The target was peptide deformylase from an Actinomycetota bacterium, with the sequence: MAIFPVKFFGDPVLREKSNIVEKISEDVRVLSTNMANTMYDACGIGLAAPQIGILRQVVVIDMDKNNYVVYINPTIVEISKSTEIEDEGCLCVPNISVPVKRAKSVVVKALDLKGRALDIEADDLLARILQHEIDHLNGLTILDRTDDKARKSAIQEFLEPKQQEA

The starting design was a minibinder of 77 residues: SAREEMIEFWKFYKKLSPEQRKLFRKARRAAKYMSEEEVEEYMEELIEEDEDLEFSEEQRKLFLRYLELFGHGFFLL

Folding the sequences together gives this model.
């Protein structure tokens, strides 16, 4: 059981595509536990493995009271035409939030830790979180999804020497 | 925990109209640089400026609570 350092904007690992999990073995279960512990320590609602420097398609999300769900090889197979712009923050860009346009609903296919198929028809916050975390698996962050003005302002603020809160 | 407060915030927030949410986002971005007293004053000014938006007393209390909790950037997805 471990807490890993979160990788920050500028780290090359955050630009890489994560590898499909071919076999769900003990190393994936240990990874998932370490990711959940890291997510809780950082007070996040979700975490993707590349955010701790691991290029595997594993995502953890907890929308409940300490009851995280693991999504292995998650793929968006449907998106709604309707979208919504809301502020998003990211553990990888601490103390920054930017407006991000997301589909209001998505359908995601994934596997759980037992290799069973998950079919997630998500809306509202879960839809937003799934889109956010799956972006990390493709080397994308909220800075890639926001408008040019917000991105420039956010990068400038992130690079300024200020007291950080993790 | 801060995480649990974010989830409860989202439940409150999604019940707001799009215009109410836009006002909350405006207030939250400004609140980053304010004391608790300044946040409350600013919130009331913003609500008064938009004559078409109405907030119940319960909504105002929750609005202020969440501005105080999240004005410093706790939207960690």
């Amino acid at each position: 059981m471990a807490i890993f350092p979160v990788k920050f904007f500028g780290d090359p690992v955050l630009r890489e595509k994560s590898n499909i999990v071919e076999k769900i073995s003990e190393d994936v279960r240990v990874l998932s536990t370490n990711m959940a512990n890291t997510m809780y320590d950082a007070c996040g609602i979700g975490l993707a493995a590349p955010q701790i420097g691991i290029l595997r398609q594993v995502v953890v999300i907890d929308m409940d009271k300490n009851n995280y769900v693991v999504y292995i090889n998650p793929t968006i197979v449907e998106i709604s035409k309707s979208t919504e712009i809301e502020d998003e923050g990211c553990l990888c860009v601490p103390n920054i939030s930017v407006p991000v346009k997301r589909a209001k609903s998505v359908v995601v296919k994934a596997l759980d830790l037992k290799g069973r198929a998950l079919d997630i028809e998500a809306d509202d916050l879960l839809a937003r979180i799934l889109q956010h975390e799956i972006d990390h698996l493709n080397g994308l962050t909220i800075l890639d999804r926001t408008d040019d003005k917000a991105r420039k302002s956010a990068i400038q603020e992130f690079l300024e020497p200020k007291q950080q809160e993790a | 925990s801060a995480r649990e407060e974010m989830i409860e915030f989202w439940k409150f927030y999604k019940k707001l109209s799009p215009e109410q949410r836009k006002l909350f986002r405006k207030a939250r971005r400004a609140a980053k640089y304010m004391s608790e007293e300044e946040v409350e004053e600013y919130m009331e000014e913003l609500i008064e400026e938009d004559e078409d938006l109405e907030f119940s007393e319960e909504q105002r209390k929750l609005f202020l609570r969440y501005l105080e909790l999240f004005g410093h950037g706790f939207f960690l997805l």

The site combined acidic stretches of the target (D62 and D64; E84, E86, D87 and E88) with nonpolar residues such as its I45, L91, L125 and I129. The binder met it with two helices and a C-terminal loop. All structures and binding effects described here were inferred by computation, not observed. Each design was compared with its parent, the best design up to that point. Below, target residues are labelled as such, and all others belong to the binder.

The first design combined Y13N in helix 1 with R21Q in helix 2, and predicted affinity was essentially unchanged. Y13 had hydrogen-bonded to target E86, and R21 had formed salt bridges with target E84 and E86. The shorter, neutral amides only grazed target E86. A new salt bridge from K14 to target E84 may have offset some of the loss, and the parent was retained.

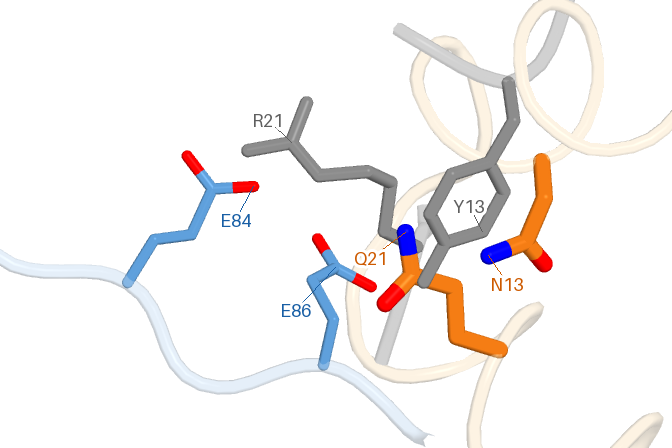
R21Q and Y13N are shown by target E84 and E86, with old side chains in gray, new ones in orange and target residues in blue. Throughout, dashed lines are the polar contacts of just the one model drawn; the description keeps to bonds found in a majority of the models.

Y13R alone was computed to be neutral and was not kept. Arginine replaced the tyrosine's hydrogen bond with salt bridges to target E84 and E86. With R21 already pairing with both carboxylates, another positive charge may have had little to add.

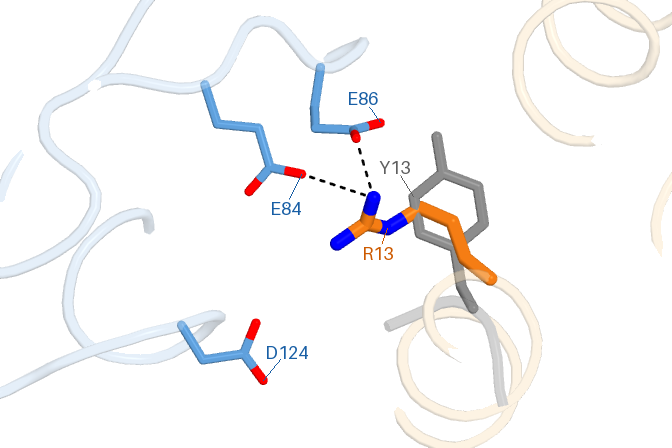
Y13R is shown with target E84, E86 and D124.

Predicted affinity increased with the loop changes D50N and L77M. Position 50 had no stable contact with the target before or after. Like the leucine, M77 lay against target E88, I129 and H132, but its backbone hydrogen-bonded to target Q51, L91 and H132 in place of target G89. The flexible, unbranched methionine may have let the terminus settle better, although its effect was not separated from that of D50N. This design became the parent.

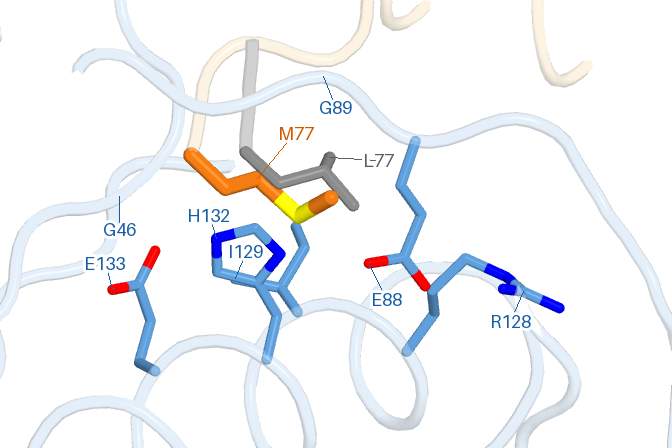
L77M is shown among target E88, G89, R128, I129 and H132.

Pairing K32R in helix 2 with F75P in the C-terminal loop was computed to be unfavorable. R32 kept the lysine's salt bridge to target E157 but lost its hydrogen bond to the backbone of target N95. Proline, with no aromatic ring or amide hydrogen, gave up the packing of F75 against target L125 and its backbone hydrogen bond with target G89. This design alone could not apportion the cost.

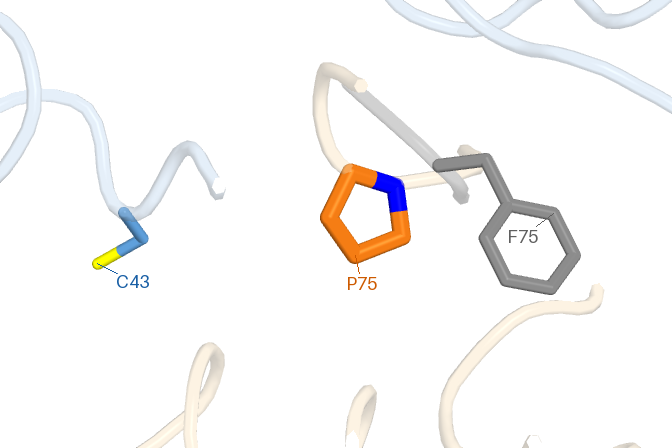
F75P is shown near target C43, with the old binder superimposed on the new pose.

A2I, at the start of helix 1, together with K32R was expected to reduce affinity. Isoleucine touched target C43 just as alanine had, so the added bulk found no new partner. R32 again lacked the bond to target N95, and the M77 backbone lost its bond to target H132.

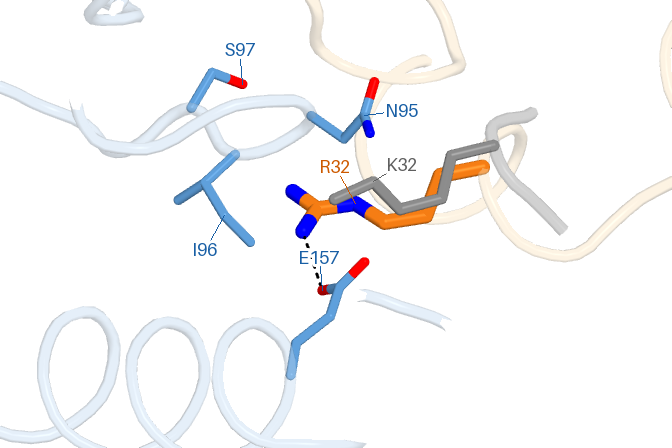
K32R is shown with target N95, I96, S97 and E157.

With R3E in helix 1 and L76F in the loop, predicted affinity decreased sharply. The binder could not be placed reliably, so only the old contacts offered clues. R3 had formed a salt bridge with target D62 and hydrogen bonds to the backbone of target D62 and D64, where glutamate would probably be repelled. L76 had rested against target L91, with a backbone bond to target I45, and a phenyl ring may have fitted poorly there.

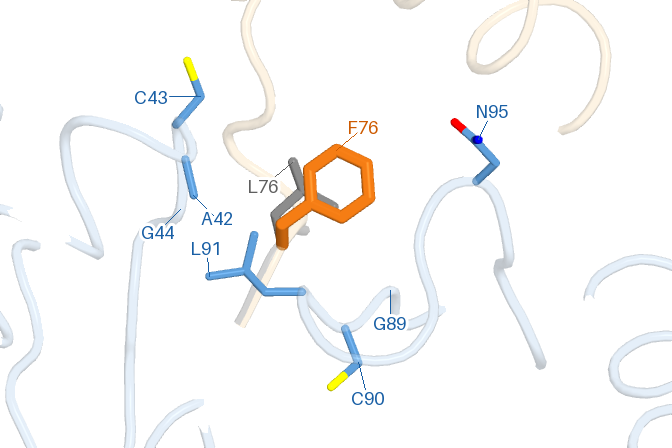
L76F is shown among target C43, G44, G89, C90 and L91.

The combination of E4W in helix 1 and R28Y in helix 2 was computed to be unfavorable. Tryptophan packed against target K65, which the glutamate had scarcely reached. Tyrosine preserved the hydrogen bond from position 28 to target S97 but gave up the salt bridge and packing with target D87. Losing that charge pair plausibly outweighed the new contact.

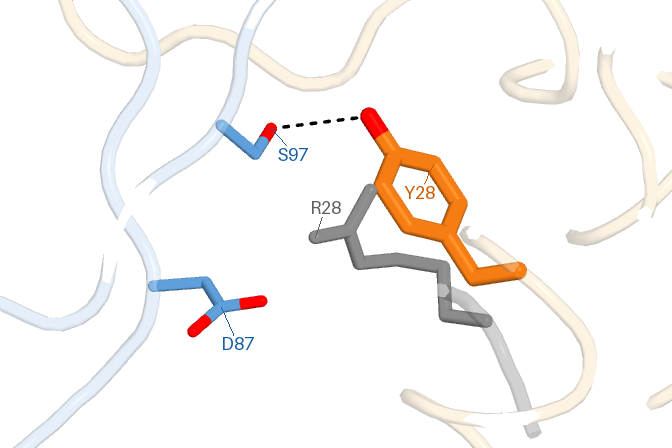
R28Y is shown beside target D87 and S97.

The loop change H72N left predicted affinity about where it was. Asparagine lay against target N95, which histidine had only brushed, but this contact apparently added little, and the change was not adopted.

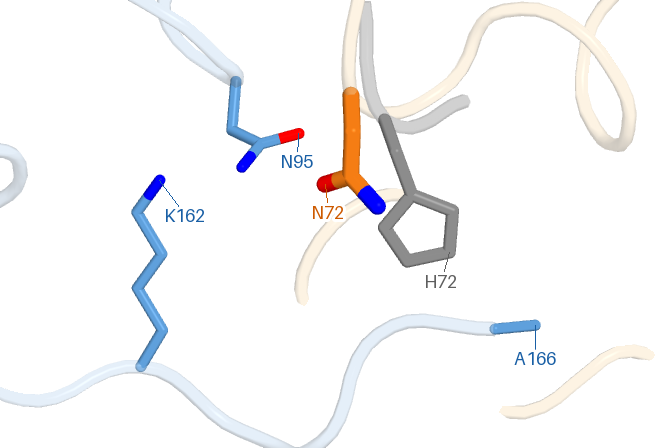
H72N is shown with target N95, K162 and A166.

I7F in helix 1, combined with S56T in a loop, was expected to leave affinity much the same. Phenylalanine contacted target M63 as isoleucine had, suggesting room for either nonpolar side chain in this parent. Neither residue at position 56 engaged the target steadily. Both changes were dropped.

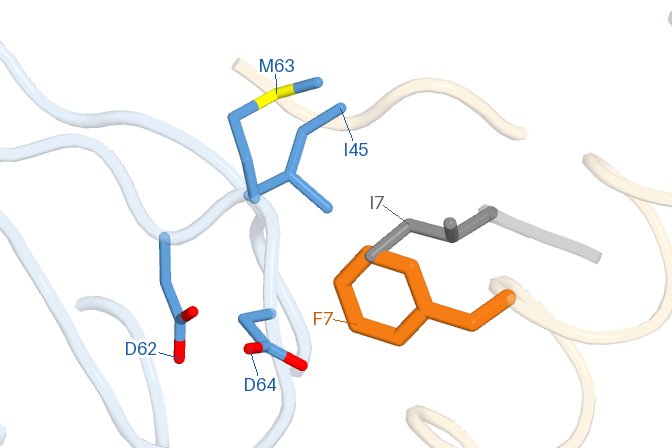
I7F is shown near target I45, D62, M63 and D64.

For I7V with K32R, predicted affinity decreased. The smaller valine still reached target M63, but nearby R3 lost its hydrogen bonds to the backbone of target D62 and D64. R32 also lacked the bond to target N95, so either helix could have contributed.

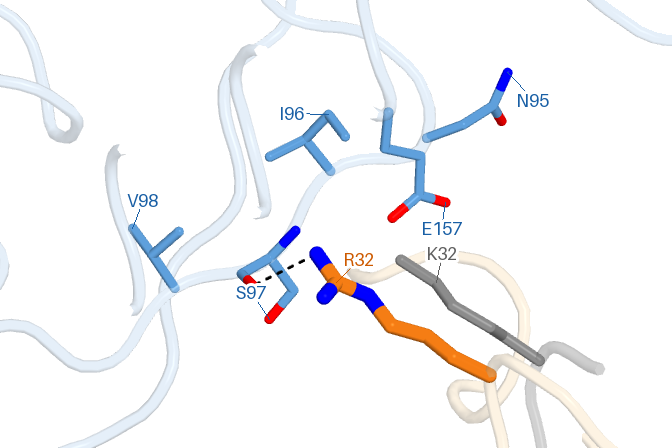
K32R is shown alongside target N95, I96, S97, V98 and E157.

On its own, K32R was computed to be unfavorable. The salt bridge to target E157 survived, while the bond to target N95 disappeared, as did the bridge from R29 to target D87. The broad guanidinium group apparently matched lysine's charge without reproducing its hydrogen-bond geometry. This change could therefore have accounted for the decreases in the earlier designs containing it, leaving the effects of its partners unresolved.

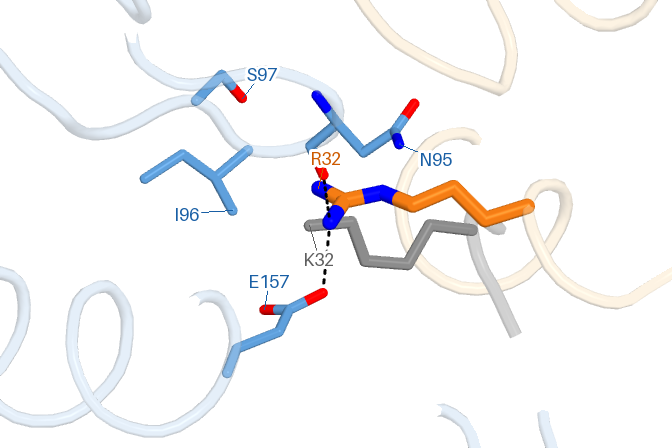
K32R is shown next to target N95, I96, S97 and E157.

R29Y in helix 2 and L76H were together expected to reduce affinity greatly. Tyrosine lost the salt bridge to target D87 and made no lasting contact in return. Histidine retained the contacts of L76 with target I45 and L91, but set a polar ring against a nonpolar surface. Neighboring loop contacts also shifted, with F75 leaving target L125 and M77 losing its bond to target Q51. Both the lost charge pair and the disturbed loop may have mattered.

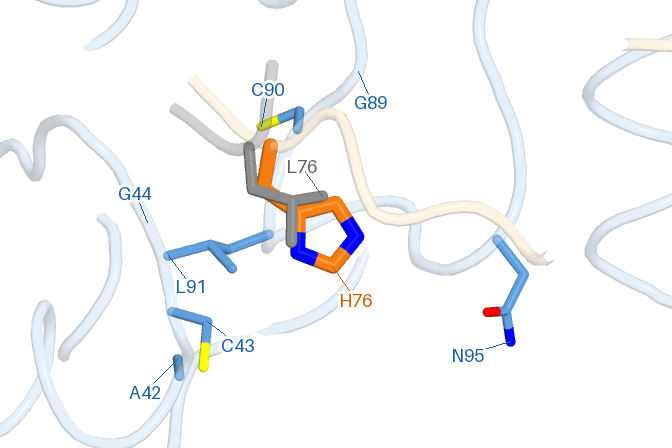
L76H is shown among target C43, G44, G89, C90 and L91.

The design carrying R3Y and F75V was computed to be strongly unfavorable, and no dependable bound arrangement emerged. Tyrosine could not supply the charge that R3 had paired with target D62, and valine may have been too short to reach target L125 as F75 had. Without new contacts to inspect, both explanations remained tentative.

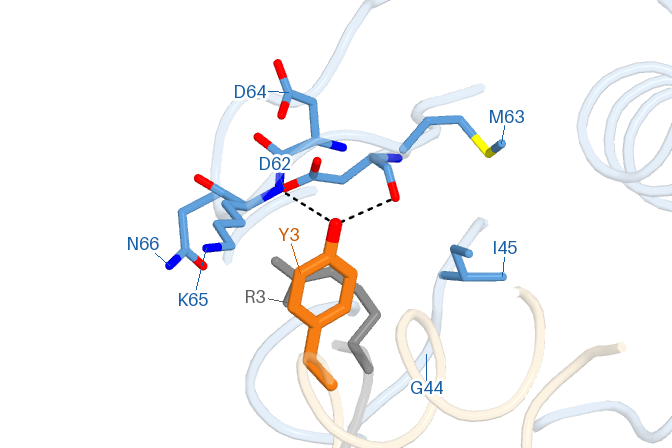
R3Y is shown with target G44, I45, D62, D64 and N66.

When K14Y in helix 1 accompanied K32R, predicted affinity increased. Position 14 exchanged a salt bridge to target E84 for packing against target D124 and L125, while R32 again kept only its bridge to target E157. Because K32R alone had been unfavorable in the same parent, the gain could be assigned to K14Y. Covering nonpolar surface with an aromatic ring was probably worth more than the lysine's ion pair. Both changes passed into the new parent.

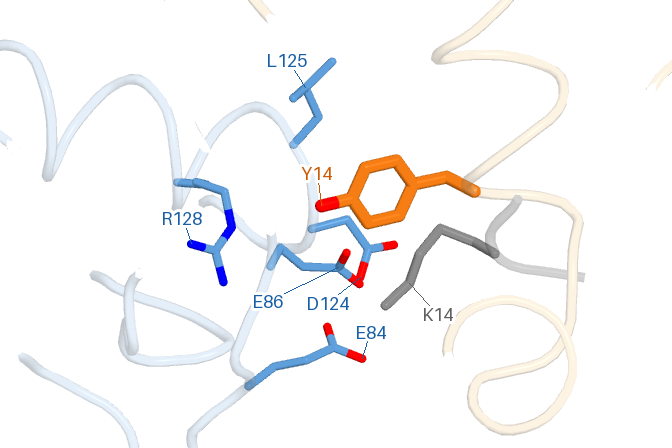
K14Y is shown among target E84, E86, D124, L125 and R128.

In this background, F75P alone was computed to be favorable and was carried forward. Proline lost the backbone bond to target G89 and made little contact itself, but F74 gained packing against target D87 and E88, and M6 against target C43. Proline may have stiffened the loop in a shape that presented F74 well. Its earlier appearance had been confounded by K32R, and had also cost a contact between F75 and target L125 that the present parent no longer had.

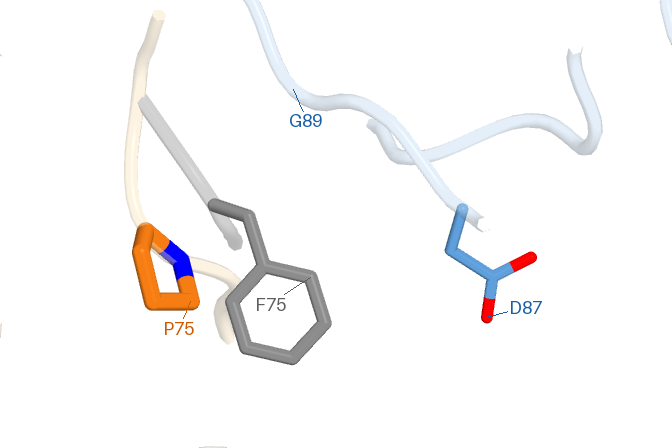
F75P is shown beside target D87 and G89.

Adding I7F and H72N to that parent was expected to reduce affinity, although each had appeared in a neutral design before. F7 touched target D62 as well as target M63 and D64, while R3 lost its packing against target D62 and its bonds to the backbone of target D62 and D64. Position 72 gained only a glancing contact with target N95. The larger ring may have crowded R3 in this background, though the two changes were not separated.

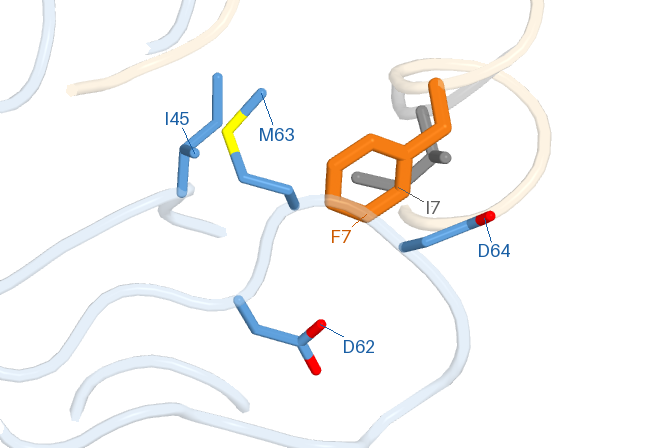
I7F is shown with target I45, D62, M63 and D64.

The best design overall thus carried K14Y, K32R, D50N, F75P and L77M. Its predicted affinity was far above that of the start, and its interface was modelled with confidence. Its sequence was: SAREEMIEFWKFYYKLSPEQRKLFRKARRAARYMSEEEVEEYMEELIEENEDLEFSEEQRKLFLRYLELFGHGFPLM

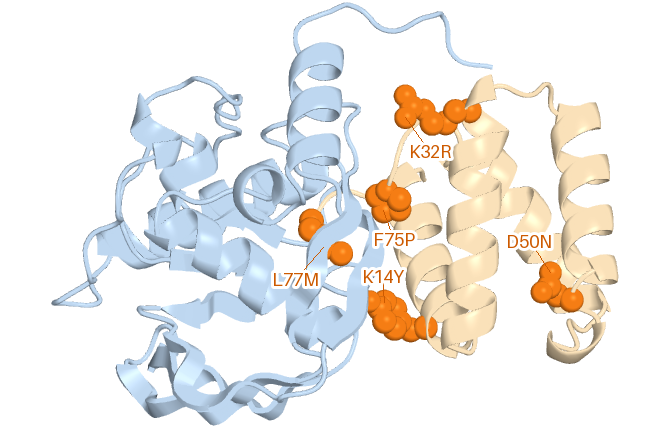
The whole final complex is shown with the target in pale blue, the binder in pale orange and side chains that differ from the start as orange spheres.

Taken together, the predictions favored an interface in three parts. In helix 1, they favored arginine at position 3 against target D62, followed by nonpolar or aromatic side chains (M6, I7, W10 and Y14) covering target I45, M63 and L125. In helix 2, they favored a basic face, with R21, R25, R28 and R29 meeting target E84, E86 and D87. Positions 13 and 21 tolerated substitution, and lysine was preferred at position 32 in the one direct comparison, even though the best design carried arginine. In the terminal loop, the favored arrangement had an aromatic F74 beside a proline at 75, leucine at 76 against target L91, and methionine at 77 against target I129 and H132.

The predictions argued against removing the positive charge at positions 3, 28 or 29 and against placing a bulky or polar ring at 76, although each of these warnings came from paired changes. They also suggested that a side chain's value depended on the rest of the design, so that phenylalanine at 7 or proline at 75 needed to be judged afresh in each parent.